Target, putative pterin-4-alpha-carbinolamine dehydratase: MAALLSDIEIQRMLGKISGWSRKGDTITKTFQFKDFLSAIDFVGGVSGVAEKANHHPDIDIRYNKVTFTLSTHSESGITQKDLDMAAQIDHVLETQPPV

Starting antibody Fv (each chain numbered sequentially, heavy residues prefixed H:, light residues L:, target residues unprefixed): VH: EVQLVESGGGLVQPGGSLRLSCAASGFTLGSHEMNWVRQAPGKGLEWVGEIRQLLGKITTHYAESVKGRFTISRDDSKNSLYLQMNSLKTEDTAVYYCARLWGVIDIEDNKPLGEGPWGQGTTVTVSS VL: DIVMTQTPLSLSVTPGQPASISCKSSQSLVNEGGDNSLNWVLQKPGQSPQRLIYEASNRDSGVPDRFSGSGSGTDFTLKISRVEAEDVGVYYCMQDLDLTTFGQGTKLEIK

Computed backbone of the complex, before any changes:
């Protein structure tokens, strides 16, 4: 059970990740892919990560655009779970360490 | 830092074969699409082919000028892309680049993610 | 195949003056999502190509705001508001709607 983050904590955490923005009690990011199958393939990768973490984004798919929206509904706001999931979603695009 | 490094270019006779390699670092080749692009001496850029892996399925497509002679493949354990060139012609003489031509786009910041780079190229010369 | 036609093929520009490059495609580049699958790529002398503009009008990271792209469907334009010495090179339009096709290139020189 994660506690609500303050406005300053959220701002600081969002500064550490790219492309996630706050909308009220949620954070959101939209990814654009070349085509529909690329978008679906990415959602498939995210689904595995979300299930393992037992924390699931809202997912909106419009052809090649995928919007993820994260919040912790039980706390009516943004918690560390949301920021951790945002970082994990970004990592679905990258799997190899630097050489 | 995201980097692509081509190798394997050289001098080969018409009808010969050559295999180019492209090593990726700083990202996985699990991106949607990797490409080979070539540039003949004093000429413009020409797309050669692409390889994609989506939902566990690998597909390839080729320019008509190379179809049936060139084969693109990938080795995920080495994070490397390959171009097998057979039945080479003098017209295949060029600098060959590997490139990620399409990256994922972060619409809200209007920033590309995972796009690029191009490698620095490897030279193939097909001559008697 | 989608054919990409650039004009002019060569430009010689006084520093500080504007430049404009036209690209026409043989068919519409609007994808099912409503975006134009048109890119602008620059190859500086002795360097690998690099993308400047994606989806007709969006600048890539680190591209100066003196570069702008416009157009839709089959007609596209790249403009440089004030040409600088570092802008020398060959500019290509590139479609990625159906496979990938480059225009012939436009060589930009400083006079």
């Amino acid at each position: 059970m994660a506690a609500l983050l303050s406005d300053i904590e959220i701002q600081r955490m969002l500064g550490k990740i790219s492309g996630w923005s706050r909308k009220g009690d949620t954070i959101t990011k939209t990814f654009q892919f070349k085509d529909f199958l690329s978008a679906i393939d990415f959602v498939g990768g995210v689904s595995g990560v979300a299930e393992k973490a037992n924390h699931h984004p809202d997912i909106d798919i419009r052809y090649n655009k995928v919007t993820f929206t994260l919040s912790t509904h039980s706390e009516s706001g943004i918690t560390q779970k949301d920021l951790d999931m945002a970082a994990q979603i970004d990592h679905v695009l990258e799997t190899q360490p630097p050489v | 830092e995201v980097q692509l490094v081509e190798s394997g270019g050289g001098l080969v006779q018409p009808g010969g074969s050559l295999r180019l390699s492209c090593a990726a670092s700083g990202f996985t080749l699990g991106s949607h699409e990797m490409n080979w692009v070539r540039q003949a001496p004093g000429k413009g850029l020409e797309w050669v082919g692409e390889i994609r892996q989506l939902l566990g399925k690998i597909t390839t497509h080729y320019a008509e000028s190379v179809k049936g002679r060139f084969t693109i493949s990938r080795d995920d354990s080495k994070n490397s892309l390959y171009l097998q060139m057979n039945s080479l012609k003098t017209e295949d003489t060029a600098v060959y680049y590997c490139a990620r031509l399409w990256g994922v786009i972060d619409i809200e910041d209007n920033k590309p993610l995972g796009e690029g780079p191009w490698g620095q190229g490897t030279t193939v010369t097909v001559s008697s | 195949d989608i054919v990409m036609t650039q004009t002019p093929l060569s430009l010689s520009v006084t520093p500080g003056q504007p430049a404009s490059i036209s690209c026409k495609s043989s068919q519409s580049l609007v994808n099912e999502g409503g975006d134009n699958s048109l890119n602008w790529v620059l190859q500086k002398p002795g360097q690998s190509p690099q993308r400047l503009i994606y989806e007709a009008s969006n600048r890539d990271s680190g591209v100066p705001d003196r570069f702008s792209g416009s157009g839709s469907g089959t007609d596209f334009t790249l403009k440089i508001s004030r040409v600088e010495a570092e802008d020398v090179g060959v500019y290509y339009c590139m479609q990625d709607l159906d496979l990938t096709t480059f225009g012939q290139g436009t060589k930009l020189e400083i006079k």

All structures and binding effects here were computed by a model, not measured.

## Step 1: H:R52Y

Put simply, H:R52Y made the binder stick far less tightly in the prediction. In the starting design, H:R52 of CDR-H2 formed a salt bridge with D35 and a hydrogen bond to S38. With tyrosine there, the complex could not be modelled reliably. Tyrosine can donate a hydrogen bond but carries no positive charge, so losing the pairing with D35 was a plausible cause. The starting design remained the template, the best design so far.

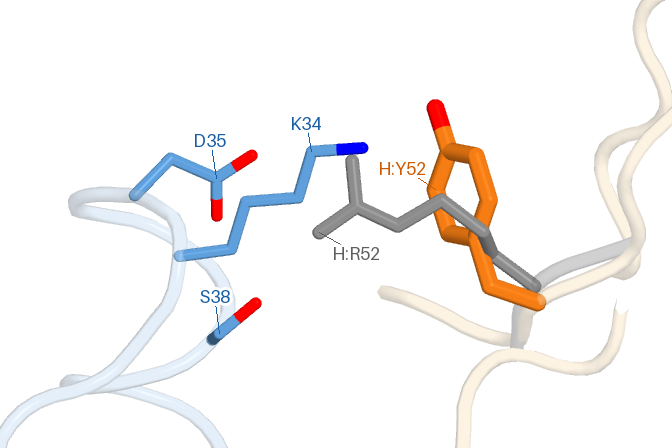
H:R52Y laid onto the earlier design's pose, with the old side chain gray, the new one orange and target residues K34, D35 and S38 blue. Here and below, any dashes link polar atoms that lie close in one sampled model; the text counts only contacts that most of the models share.

## Step 2: L:E32D

Entry note: the L:E32D variant was predicted to bind about as tightly as the template. This CDR-L1 residue rested against Y63 as either glutamate or aspartate, which suggested that the contact did not need the extra methylene. The edit was not kept.

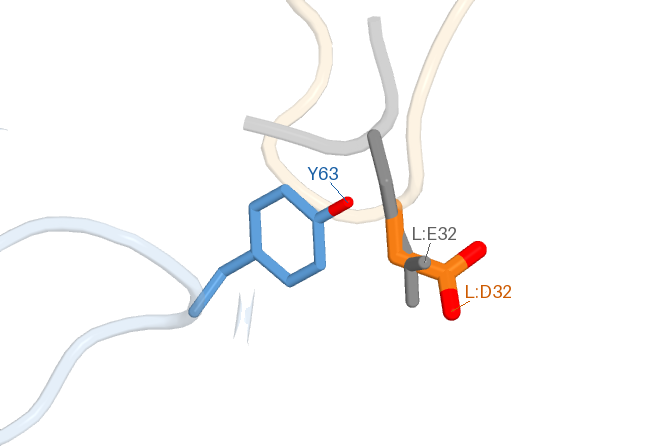
L:E32D beside target residue Y63.

## Step 3: H:H32V

After H:H32V, the binder was expected to bind as before. Neither histidine nor valine at this CDR-H1 position held a consistent contact with the target. Elsewhere, H:L113 came away from F31 at no apparent cost. The template stood.

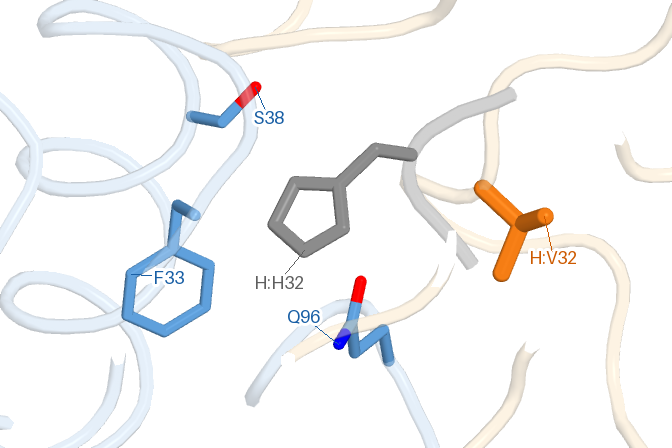
H:H32V with target residues F33, S38 and Q96.

## Step 4: L:G33Q

Basically, L:G33Q pushed predicted binding downward. The CDR-L1 glycine had only grazed Y63 and K65, and the variant gave no dependable placement on the target. A side chain as long as glutamine's may have crowded that spot or disturbed the loop. Glycine stayed.

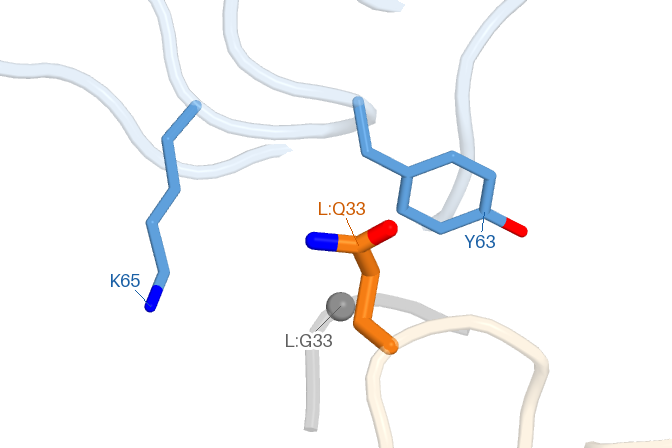
L:G33Q near target residues Y63 and K65.

## Step 5: H:H32L + H:L54T + H:L55R + L:E32V

Put simply, H:H32L + H:L54T + H:L55R + L:E32V loosened the binder's modelled grip. In the template, H:L54 lay against L37 and D41 on a target helix, while H:L55 covered I40 and D41 and made a backbone hydrogen bond to D41. L:E32 touched Y63, and H:H32 had no regular partner.

The variant's position on the target was too uncertain to read new contacts. Replacing both CDR-H2 leucines with polar residues may have spoiled the hydrophobic fit to L37 and I40, though no single edit could be blamed. The set was dropped.

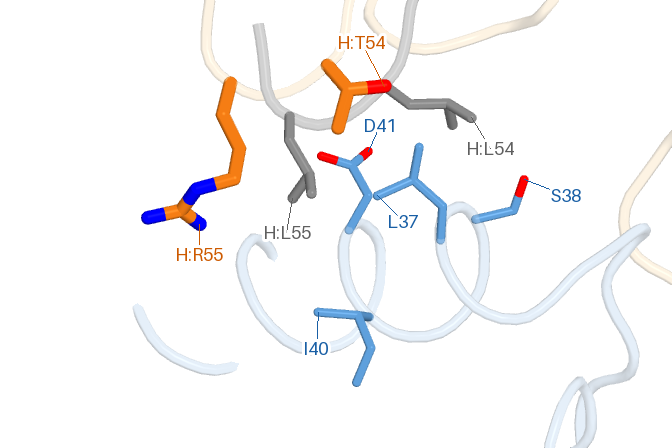
H:L55R and H:L54T with target residues L37, S38, I40 and D41.

## Step 6: H:V104A

Entry note: the H:V104A variant roughly matched the template in computed binding. The CDR-H3 valine sat among hydrophobic F31, F33 and L93. Alanine kept F33 and L93 but no longer reached F31, and H:E108 lost its hydrogen bond to S21. A methyl group apparently sufficed here but offered no advantage, so valine stayed.

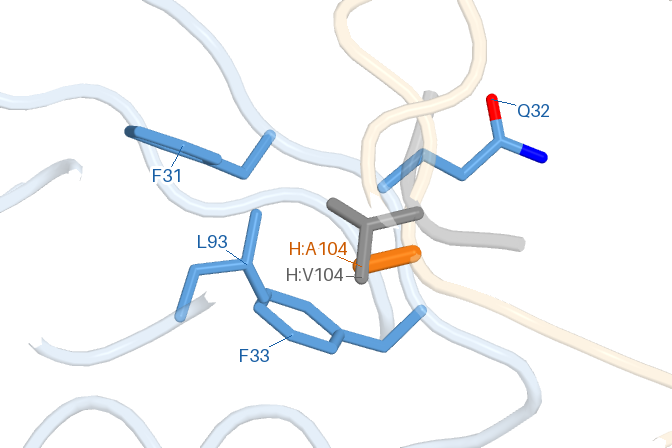
H:V104A among target residues F31, Q32, F33 and L93.

## Step 7: L:D96V

After L:D96V, predicted binding stayed about where it had been. This CDR-L3 position merely brushed K34 before and after, so the aspartate's charge probably contributed little. The template was unchanged.

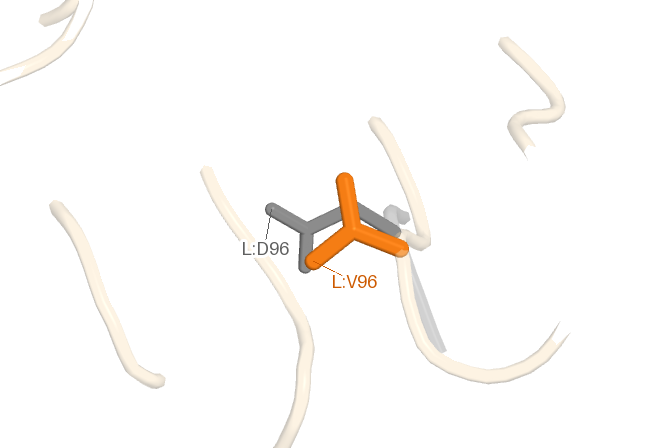
L:D96V, with no target residue close enough to draw.

## Step 8: H:F27Q

Basically, H:F27Q pushed computed binding upward. Phenylalanine at this CDR-H1 position had no lasting target contact, whereas glutamine just reached L93 and E94. Meanwhile, H:E108 lost its hydrogen bond to S21. These marginal changes did not explain the gain. The variant became the template.

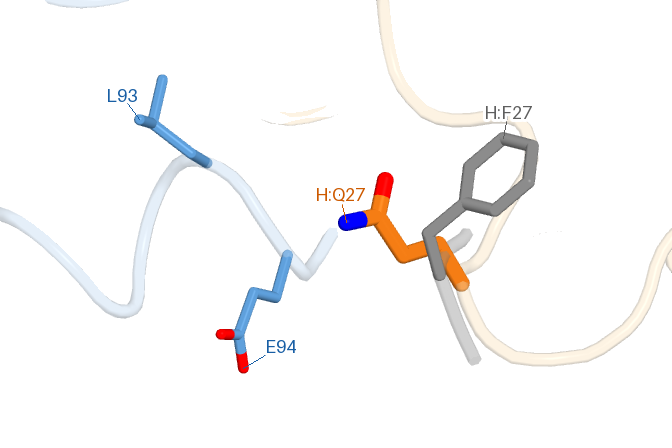
H:F27Q near target residues L93 and E94.

## Step 9: H:Q27F + H:L55F + H:D106V + L:D35E

Put simply, H:Q27F + H:L55F + H:D106V + L:D35E made the binder stick more tightly in the model. The restored H:F27 again had no steady partner. H:F55 kept leucine's contacts with I40 and D41, including the backbone hydrogen bond, and its larger ring also reached L37. In CDR-H3, H:V106 still lay against K29 but gave up the salt bridge that aspartate had made with it. In CDR-L1, L:E35 preserved the salt bridge with K65, traded a hydrogen bond to Q32 for packing against it, and hydrogen-bonded to N64.

Elsewhere, H:S31 exchanged its hydrogen bond to D41 for bonds to the backbone of T95 and Q96, and H:E108 settled against K29. Packing of H:E33 on K34 and of H:L113 on F31 was lost. Fuller hydrophobic cover of the helix may have helped, but the edits were not separated. All were carried forward.

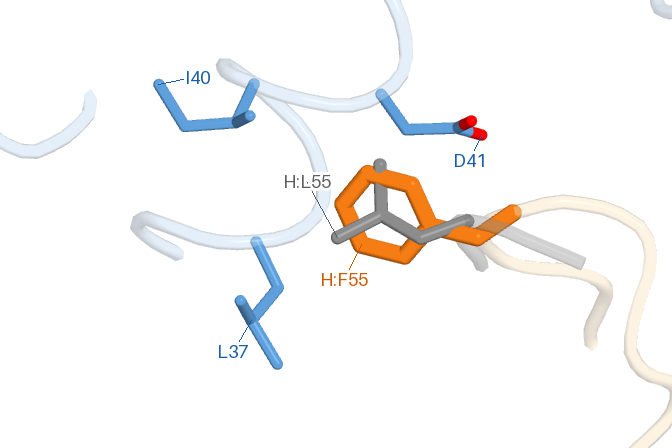
H:L55F against target residues L37, I40 and D41.

## Step 10: H:S31R + H:F55I + H:G56L + H:E108R

Entry note: the H:S31R + H:F55I + H:G56L + H:E108R variant was predicted to bind less tightly than the template. In CDR-H1, H:S31 had hydrogen-bonded to the backbone of E94, T95 and Q96. Arginine instead formed a salt bridge with D41, and both packed against and hydrogen-bonded to V92 and L93. H:I55 kept I40 and D41 but lost L37 and the backbone hydrogen bond. H:L56 found no stable partner where glycine had skimmed V99. H:R108 bonded to S21, abandoning glutamate's packing on K29 and T30 and its hydrogen bonds to T30.

H:L54 also left S38 and D41, while H:T28 met E94, H:Q53 met P97 and H:L113 met F31. The new contacts seemingly failed to offset the losses on the helix and at T30. None of the edits was kept.

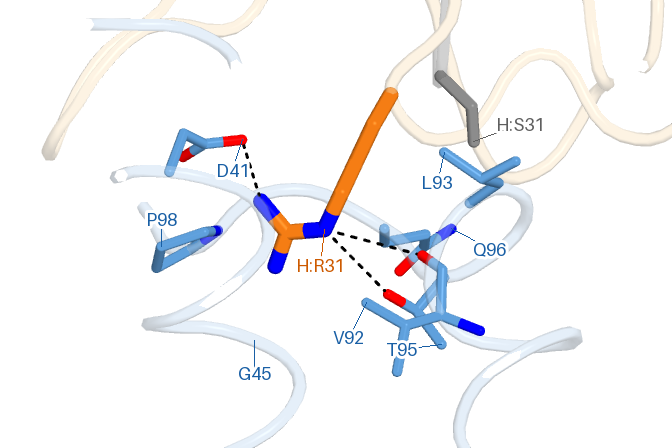
H:S31R with target residues including D41, V92, L93, T95 and Q96.

## Step 11: H:G116L

After H:G116L, the binder was expected to bind tighter. Neither residue at this CDR-H3 position engaged the target steadily. In the same loop, however, H:L113 gained contact with L93, and H:I107 left K65. The effect was probably indirect: leucine restricts the backbone more than glycine does and may have favored a useful loop shape. This became the template.

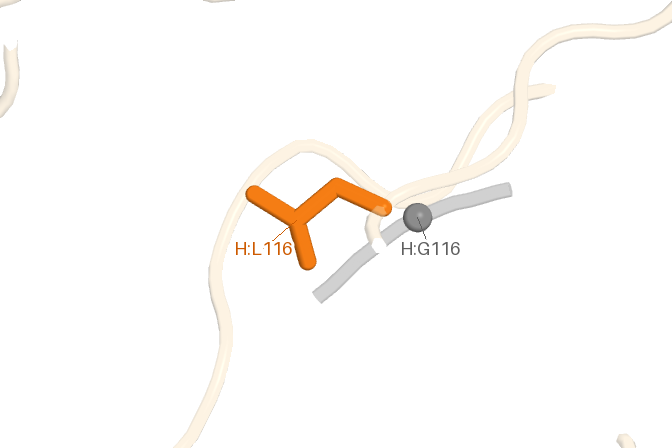
H:G116L, with no target residue near enough to be shown.

## Step 12: H:L54V + H:I105V + H:V106L + L:E32R

Basically, H:L54V + H:I105V + H:V106L + L:E32R pushed predicted binding sharply downward. H:V54 held L37 and D41 but lost S38. H:V105 retained isoleucine's packing and backbone pairing with Q32, H:L106 added F31 to the K29 contact, and L:R32 still leaned on Y63. Such modest changes did not account for so large a drop. The charge reversal at L:E32, in a loop facing K65, was one untested suspect. The template stood.

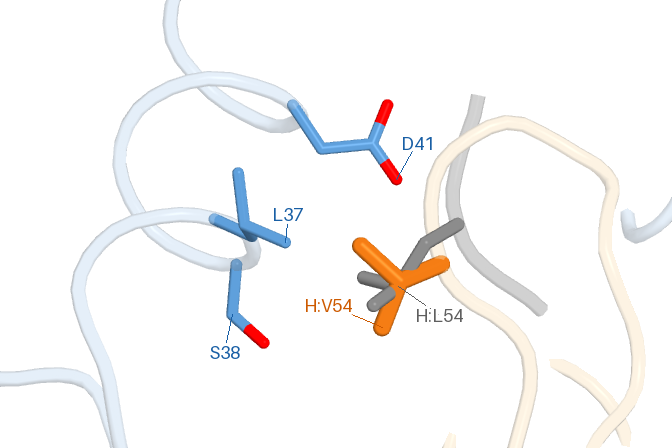
H:L54V beside target residues L37, S38 and D41.

## Step 13: H:S31F + H:W102Q + H:E108S + H:D109N

Put simply, H:S31F + H:W102Q + H:E108S + H:D109N weakened the computed hold on the target. H:F31 spread across L93 through P97 in place of serine's hydrogen bond to the T95 backbone. In CDR-H3, H:Q102 kept K34 but lost tryptophan's contact with F33. H:S108 bonded to the G19 backbone instead of engaging K29 and T30, and H:N109, like aspartate, only grazed S18 and G19. H:E50 gained a salt bridge with K34. Losing the aromatic contact and the T30 hydrogen bonds may have outweighed the additions. The set was discarded.

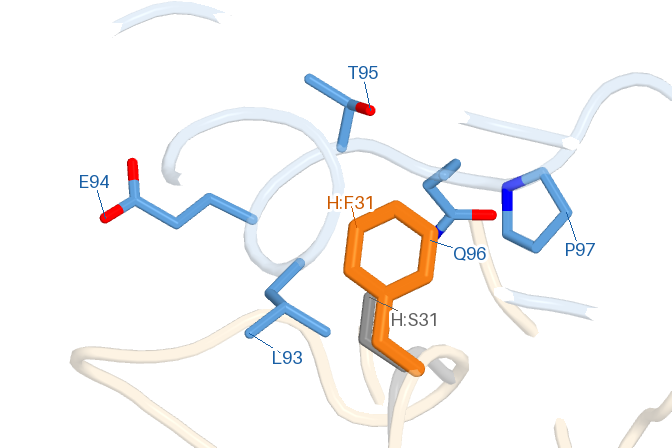
H:S31F with target residues L93, E94, T95, Q96 and P97.

## Step 14: L:E35D

Entry note: the L:E35D variant was modelled as binding about as tightly as the template. Aspartate kept the K65 salt bridge and hydrogen-bonded to Q32, giving up glutamate's packing there and its bond to N64. Either acid seemed to serve, which suggested that the gain in step 9 owed more to the other edits. Glutamate stayed.

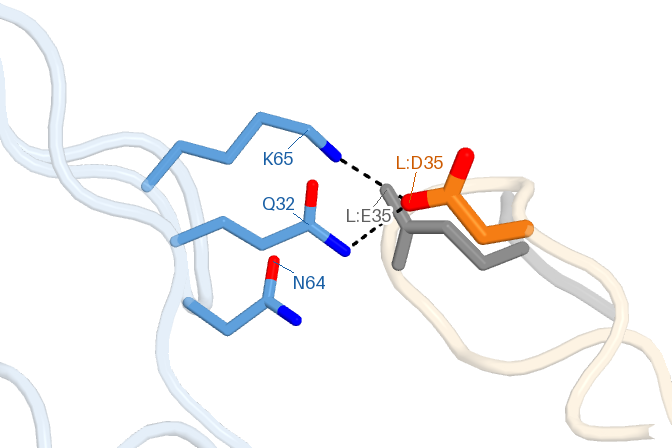
L:E35D with target residues Q32, N64 and K65.

## Step 15: L:G33S

After L:G33S, the binder was predicted to bind as before. Glycine's backbone hydrogen bond to K65 gave way to a bond from serine to N64. L:E35 switched from packing against Q32 to hydrogen-bonding with it, and H:S31 lost its bond to the T95 backbone. Together with step 4, this suggested room for a small side chain but not a long one. The edit was not adopted.

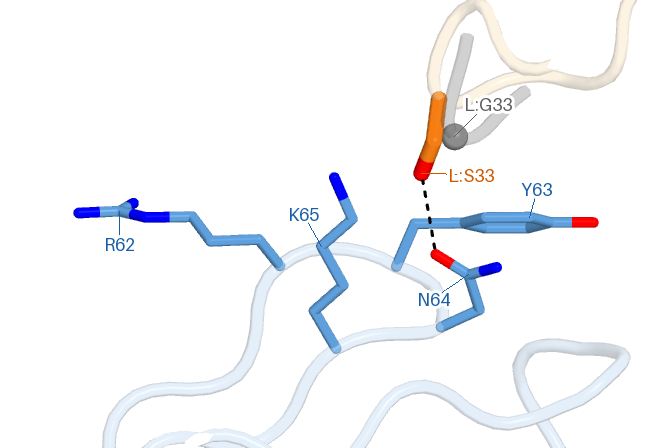
L:G33S near target residues R62, Y63, N64 and K65.

## Best design

The best design was the template from step 11, carrying H:L55F + H:D106V + H:G116L + L:D35E. It was predicted to bind far better than the starting design, with a confidently modelled interface.

Final sequence: VH: EVQLVESGGGLVQPGGSLRLSCAASGFTLGSHEMNWVRQAPGKGLEWVGEIRQLFGKITTHYAESVKGRFTISRDDSKNSLYLQMNSLKTEDTAVYYCARLWGVIVIEDNKPLGELPWGQGTTVTVSS VL: DIVMTQTPLSLSVTPGQPASISCKSSQSLVNEGGENSLNWVLQKPGQSPQRLIYEASNRDSGVPDRFSGSGSGTDFTLKISRVEAEDVGVYYCMQDLDLTTFGQGTKLEIK

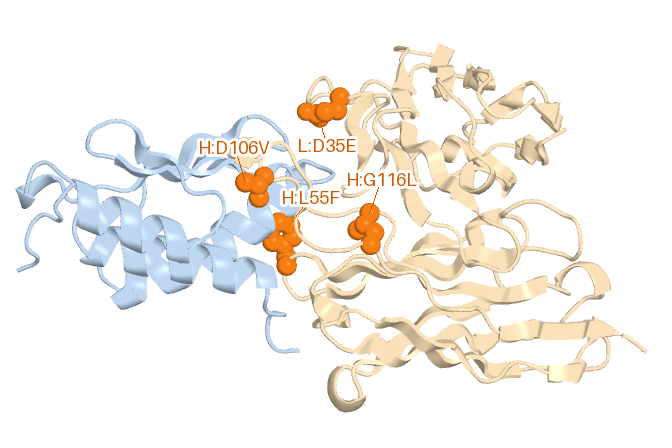
The whole final complex, with the target pale blue, the binder pale orange and side chains that differ from the start as orange spheres.

## What the predictions favored

Along the target strand, the predictions favored a CDR-H3 that paired backbone to backbone, H:I105 with Q32 and H:I107 with T30, supported by glutamate at H:108 bonding to T30. An aromatic H:W102 covered F33 and K34, and either valine or alanine at H:104 suited the patch around F33 and L93. Leucine was preferred over glycine at H:116, despite lacking a steady contact.

At the helix and its adjoining loop, they favored arginine at H:52 for D35 and S38, and large hydrophobic residues at H:54 and H:55 over L37 and I40. Acids met the target's lysines: H:E33 at K34, and either glutamate or aspartate at L:35 for K65.

The clearest things to avoid were tyrosine at H:52 and glutamine at L:33, where glycine or serine served. Shrinking the CDR-H2 hydrophobic residues or making them polar, enlarging H:S31, replacing H:W102 or H:E108, and removing the acid at L:32 also accompanied weaker predicted binding, but only in combined edits, so each remained a tentative warning.